Ribosomal protein S18 acetylase RimI-like enzyme, from Betaproteobacteria (possibly one domain of it): MSPSVDELLALDVLTLREHTERAGDAFDVYEHRAKLCESLEINEVCSVRRDGKLVAYAMLRPEAEACWFVGAFGTHPLHRTYTVVNELFGEIATLATERGIGELRSHVYRTNRLSIAFHRKLGFRVTRENDKGFEFFITLDELATRPAVRRTIARATSRLE
Starting nanobody, numbered sequentially along the chain: QVQLAETGGGLVQPGGARTLSCAASESILRFPARGWYRQAPGKPRELVAEITSRGTTTYGDSLKGRFTISRDNAANTVNLQMNNLAPEDTALYYCNARTKTEIFERHYWGQGTQVTVSS

Structure prediction before any mutation:
Amino acid sequence: MSPSVDELLALDVLTLREHTERAGDAFDVYEHRAKLCESLEINEVCSVRRDGKLVAYAMLRPEAEACWFVGAFGTHPLHRTYTVVNELFGEIATLATERGIGELRSHVYRTNRLSIAFHRKLGFRVTRENDKGFEFFITLDELATRPAVRRTIARATSRLE
Amino acid sequence: QVQLAETGGGLVQPGGARTLSCAASESILRFPARGWYRQAPGKPRELVAEITSRGTTTYGDSLKGRFTISRDNAANTVNLQMNNLAPEDTALYYCNARTKTEIFERHYWGQGTQVTVSS
């Protein structure tokens, strides 16, 4: 079930407001909602629900060849568990198989230390850096070396065969 | 490999018109901005026109009114109509697709097509 703009906004308020304001930018809920509306037009959305509530999502859009850009990756703070994160990776793996995704790129604010640590733990490498943040990059082959991700990819591939 | 392909260049007389066309792969169609740049010999590359996914257009200085950018979704192209061409418009014209976040921007370029205006 695809998330609504209001569901995405509610989760983003929990996860992004603090980081945005710490970086010196104002977090305007109405402007952010408009950006989400625009993002939904150009991104594929992967999501995880618990008891009907949106608890995690990712937005991905193609960039060039088999490289896709991860424009959003958010988890509800009270549901940031292995099970929820692995389920989200399962949804991403299914999309990757369907669309031929081979590479992922993302941008992370320098102030978002949780996201930076998460990217490094998954094996992303930094390809660009400036005062505001980092560009991270990984191939799907590299990402598949993670035990939890490997199991998720194997299950998705088996279902399609 | 980036899949932007320009067509429509060539020789044109002063006062003439020409339409450049840029075909793109499906993945580039979702980019927030597409456009045209040009580079004359000995000059830096400059913006000619840009069109966003929402249809907002931006033009280089003094080119508005003579040049018009448009999107043709059926043909999967971004087109540049150039009118009243003058020798100073002679340049290599590049198709461009651009992504931008609050942190970085990334440009993708075609190989370019030459437009030559001669008397």
The verdicts here come from computed structures and predicted interface scores; no affinity was measured.

The first variant carried two edits, tyrosine in place of Ile28 in CDR1 and leucine in place of Ile103 in CDR3. Together they gave a predicted gain over the starting design. Tyr28 made only slight contact with the target's Glu63, as Ile28 had. Leu103 kept its predecessor's packing against target residues His107, Val108, Tyr109, Lys132 and Gly133, and its backbone hydrogen bond to Asn130. Elsewhere, binder Arg54 gained a salt bridge with target Glu41, while Gln1 lost its packing on Glu65. The contacts did not show which edit mattered. Both were carried into the template.

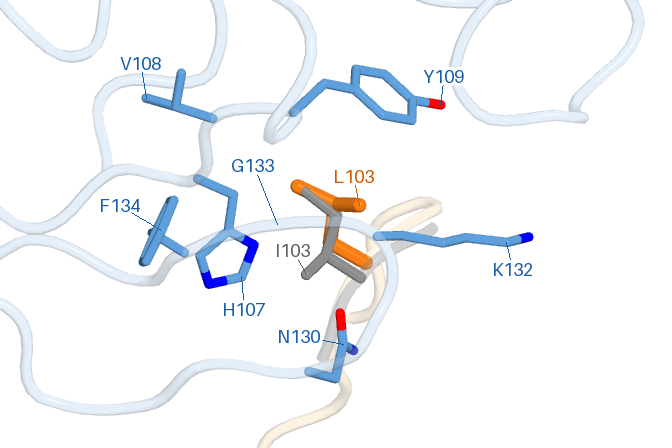
Leucine in place of Ile103, with the old side chain in gray, the new one in orange and target residues His107, Val108, Tyr109, Asn130, Lys132, Gly133 and Phe134 in blue. Dashes in these pictures mark polar contacts in a single prediction; the text goes by what most predictions agree on, which may be fewer bonds.

The next variant put histidine in place of Tyr28. Its predicted binding was weaker than the template's, so Tyr28 stayed. The slight contact moved from target Glu63 to Pro62, and neighboring Leu29 in the binder began to pack on Pro62 as well. That extra packing did not rescue the variant. One possible reason is size: histidine is also aromatic, but its ring is smaller than tyrosine's and offers less surface.

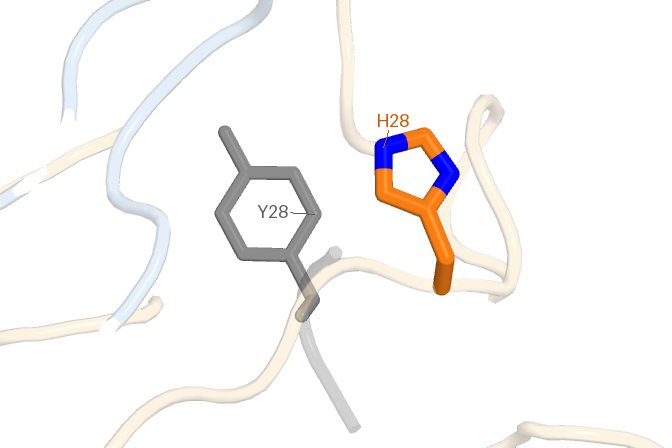
Histidine in place of Tyr28, with the old binder laid onto the new pose; no target residue is close enough to be drawn.

Serine in place of Tyr28 came next. The calculation disfavored it, and the template was unchanged. Tyr28 had touched target Glu63 lightly; Ser28 had no lasting contact with the target at all. Serine is small and has no ring, so the likely cost was the loss of what little side-chain surface CDR1 offered at this point.

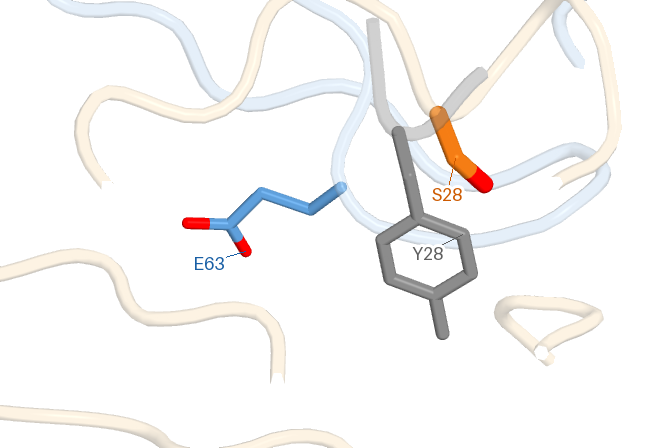
Serine in place of Tyr28, with target residue Glu63.

The following edit was leucine in place of Phe104, in CDR3. This variant fell far behind the template in silico and was dropped. Phe104 had packed across a broad patch of the target: His107, Arg128, Glu129, Asn130, Gly133, Phe134 and Glu135. With Leu104 the model could not place the binder reliably, so its new contacts cannot be read. Leucine is greasy too, which suggests that the flat aromatic ring mattered here, and not simply a water-avoiding side chain.

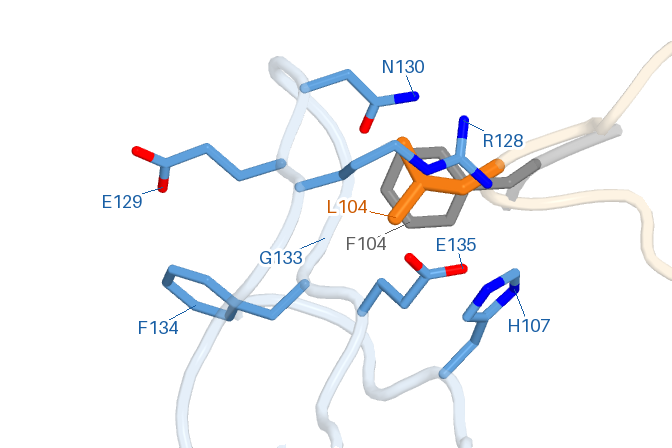
Leucine in place of Phe104, with target residues His107, Arg128, Glu129, Asn130, Gly133, Phe134 and Glu135.

Arginine then took the place of Ser53, in CDR2. Predicted binding was stronger, and the edit joined the template. Ser53 had only grazed target Ile42, whereas Arg53 packed on it and formed a salt bridge with Glu41, on the same helix. Binder Arg30 also gained a side-chain hydrogen bond to the backbone of Ile42, though Thr99 lost its hydrogen bond to Glu63. A long, positive side chain plausibly suited this acidic stretch better than a short, neutral one.

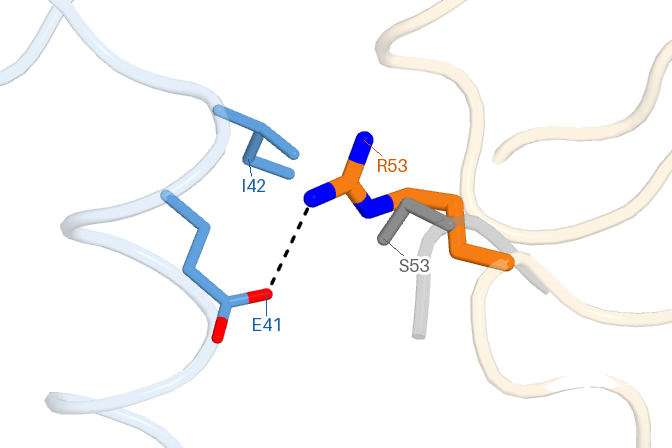
Arginine in place of Ser53, with target residues Glu41 and Ile42.

Another variant paired isoleucine in place of Tyr28 with valine in place of Thr99, in CDR3. It was strongly disfavored by the calculation, and neither edit was kept. Ile28 lost the light contacts Tyr28 had made with target Glu63 and Ala64. Val99 brushed Arg61 and Glu63 much as Thr99 had. Binder Arg53 gained a salt bridge with Glu38, but Ser27 no longer packed on Pro62, nor Arg30 on Ile42. With both edits present, the loss could not be assigned to either one.

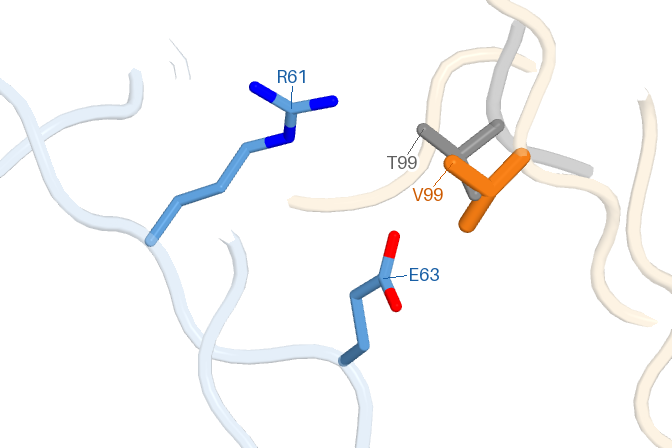
Valine in place of Thr99, with target residues Arg61 and Glu63.

Proline in place of Glu102, in CDR3, was tried next. The prediction was essentially level with the template, which kept Glu102. The glutamate had made only light contact with target Tyr109; Pro102 touched Tyr109 just as lightly, along with Lys132. With so little direct contact at stake, a neutral result is unsurprising.

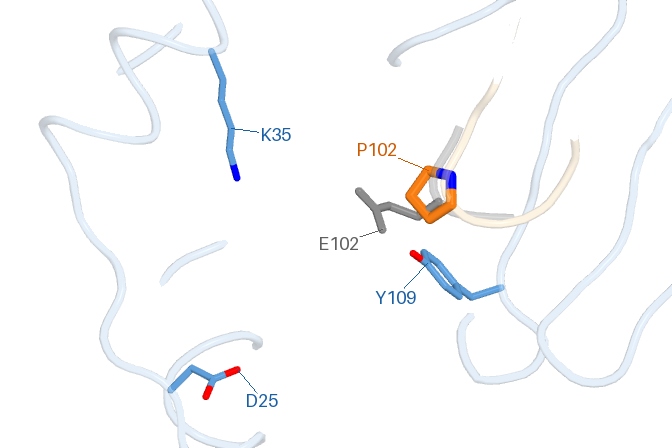
Proline in place of Glu102, with target residues Asp25, Lys35 and Tyr109.

Proline was also tested in place of Phe31, in CDR1. This variant underperformed the template in silico, and Phe31 was retained. The phenylalanine had packed on target Glu63, while Pro31 held no steady contact. Nearby, Ser27 lost its packing on Pro62, and Arg30 lost both its packing on Ile42 and its hydrogen bond to that residue's backbone. Proline has no aromatic ring and is much smaller, which may account for the bare spot it left.

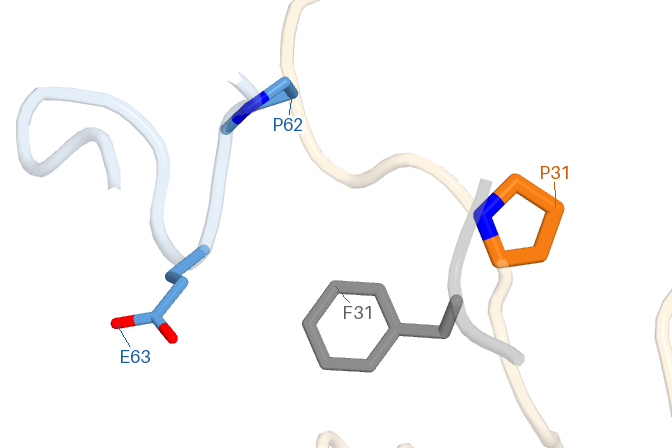
Proline in place of Phe31, with target residues Pro62 and Glu63.

Two edits arrived together in the next variant: arginine in place of Tyr28 and isoleucine in place of Leu103. The outcome was a large predicted loss, and the template stood. Ile103 reproduced every contact of Leu103, including the backbone hydrogen bond to target Asn130. Arg28 made slight contact with Pro62 instead of Glu63 and Ala64. Leu29 gained packing on Pro62, but Ser27 and Arg30 lost theirs there, and Arg30 also lost its hydrogen bond to the backbone of Ile42. The visible changes clustered in CDR1, yet the pairing leaves the share of each edit open.

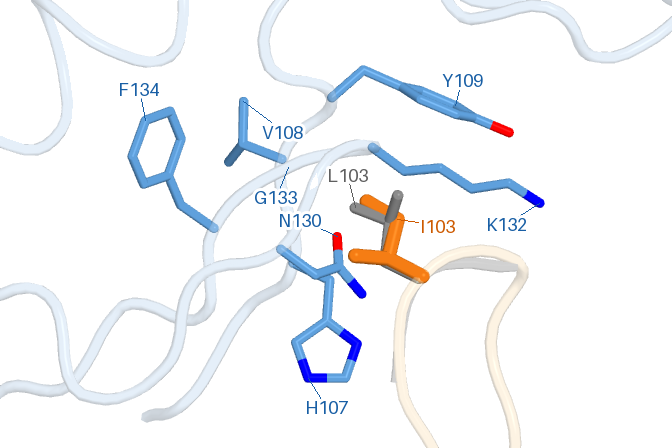
Isoleucine in place of Leu103, with target residues His107, Val108, Tyr109, Asn130, Lys132, Gly133 and Phe134.

Phenylalanine in place of Pro32, in CDR1, followed. It was favored by the calculation and entered the template. Pro32 had made no steady contact, but Phe32 packed on target Glu63. Around it, Tyr28 now packed on Pro62 and Glu63, and Phe31 on Ile42. In exchange, Ser27 lost its packing on Pro62, and Arg30 lost its packing and hydrogen bond at Ile42. The added aromatic surface probably helped CDR1 cover this part of the target.

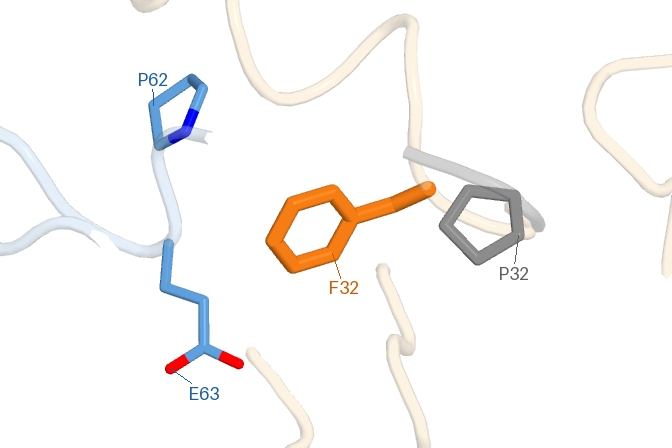
Phenylalanine in place of Pro32, with target residues Pro62 and Glu63.

Glutamate was then placed at position 53 instead of Arg53. Predicted binding was weaker, so the arginine remained. Arg53 had packed on target Glu41 and Ile42 and bridged to Glu41; Glu53 kept no steady contact. Binder Arg54 switched its salt bridge from Glu41 to Glu38. The simplest reading is charge: a negative side chain cannot pair with the acidic residues on this helix and should be repelled by them.

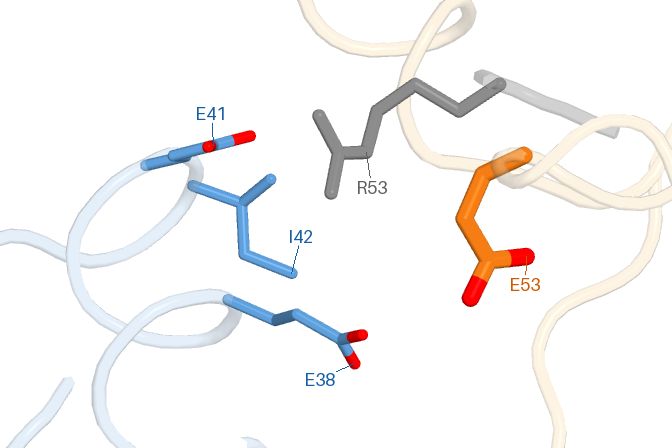
Glutamate in place of Arg53, with target residues Glu38, Glu41 and Ile42.

Tyrosine in place of Phe31 made no real difference to the prediction, and the template kept phenylalanine. Both side chains packed on target Ile42. They share an aromatic ring and differ by one hydroxyl group, which evidently earned nothing extra here.

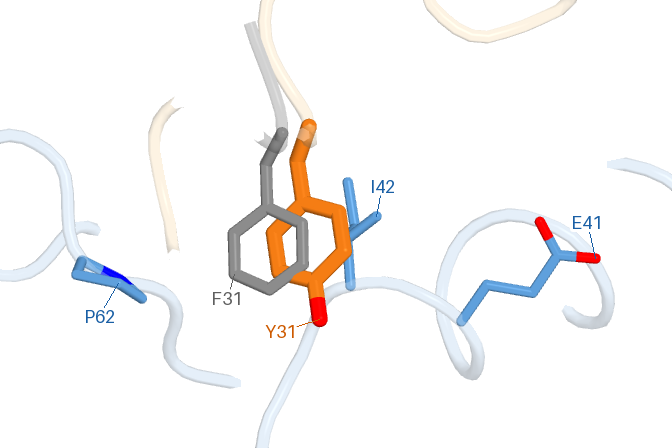
Tyrosine in place of Phe31, with target residues Glu41, Ile42 and Pro62.

Valine in place of Thr99 was next tested by itself. This time the result was a predicted gain, and Val99 was carried forward. Its own contacts did not explain that: Thr99 had packed on target Glu63, while Val99 only brushed Arg61. The gains lay at the start of the binder chain, where Gln1 formed a side-chain hydrogen bond to the backbone of Glu65, and Val2 packed on Glu63 and shared a backbone-to-backbone hydrogen bond with it. Tyr28 and Phe32 lost their packing on Glu63, so the benefit seems to have been indirect.

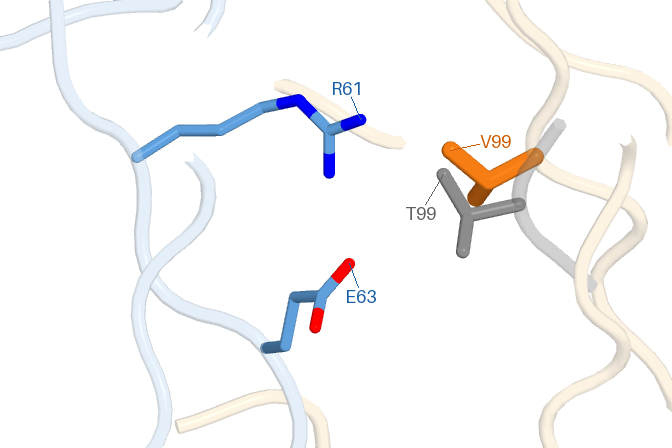
Valine in place of Thr99, with target residues Arg61 and Glu63.

Isoleucine in place of Tyr28 was likewise tried alone. It proved far weaker in the prediction, and Tyr28 stayed. In this template the tyrosine packed on target Ile42, Arg61 and Pro62, hydrogen-bonded with Arg61, and made a side-chain hydrogen bond to the backbone of Pro62. Ile28 still packed, on Pro62, Glu63 and Ala64, but it has no polar group with which to replace those hydrogen bonds. The bonds from Gln1 and Val2 to the target's backbone vanished too.

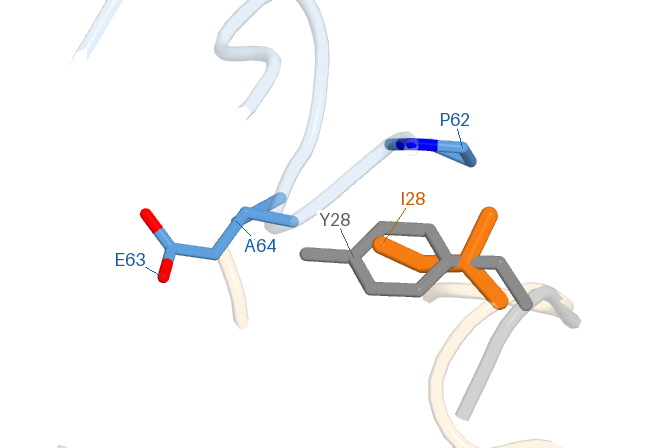
Isoleucine in place of Tyr28, with the old binder laid onto the new pose and target residues Pro62, Glu63 and Ala64.

Lysine in place of Arg106, in CDR3, was the edit after that. Predicted binding dropped sharply, and the arginine was kept. Arg106 had packed on target Arg105 and formed a salt bridge with Glu135, despite like charges nearby at Arg105 and Arg128. Lys106 lost the bridge and the packing but still sat near Arg105. Since lysine is also positive, charge alone was not enough; arginine's larger, flatter end group may be what this site needs.

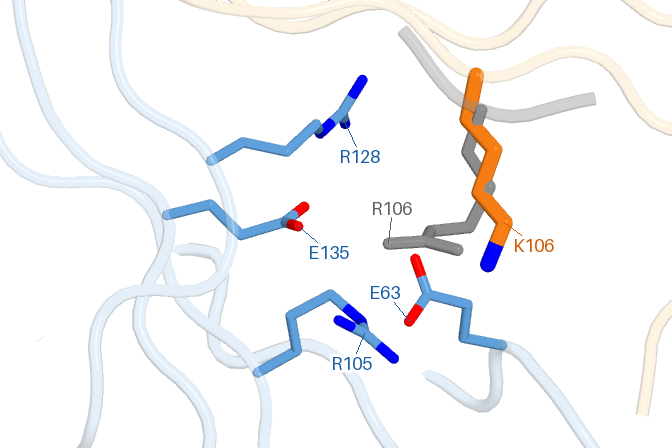
Lysine in place of Arg106, with target residues Glu63, Arg105, Arg128 and Glu135.

That was the last variant. The best design overall was the template with Val99 in place, predicted to bind far more strongly than the starting nanobody. It differed from the start by Tyr28, Phe32, Arg53, Val99 and Leu103.
Final design: QVQLAETGGGLVQPGGARTLSCAASESYLRFFARGWYRQAPGKPRELVAEITRRGTTTYGDSLKGRFTISRDNAANTVNLQMNNLAPEDTALYYCNARVKTELFERHYWGQGTQVTVSS

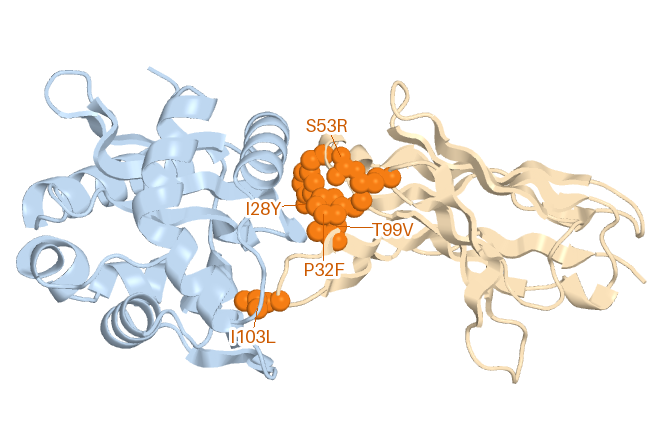
The whole final complex, with the target in pale blue, the binder in pale orange and the side chains that differ from the start as orange spheres.

For this target, the predictions favor a binder anchored by CDR3. Position 104 should be phenylalanine, whose ring covers the patch from His107 to Glu135; leucine was a poor substitute. Position 106 should be arginine, paired with Glu135, and not lysine. Position 103 suits a greasy side chain, but whether leucine beats isoleucine was never tested in isolation.

In CDR1, position 28 favors tyrosine, which can both pack and hydrogen-bond around Arg61 and Pro62. Histidine, serine and isoleucine each did worse alone, and arginine failed in company with another edit. Position 31 wants an aromatic ring, phenylalanine or tyrosine, and not proline. Phenylalanine at 32 helped, although its direct contact with Glu63 did not last into the final design.

In CDR2, position 53 calls for a positive side chain facing the acidic helix residues Glu38 and Glu41; an acid there should be avoided. Valine at 99 was favored once tested alone, for reasons its own contacts leave unclear. Position 102 appeared tolerant, at least of proline.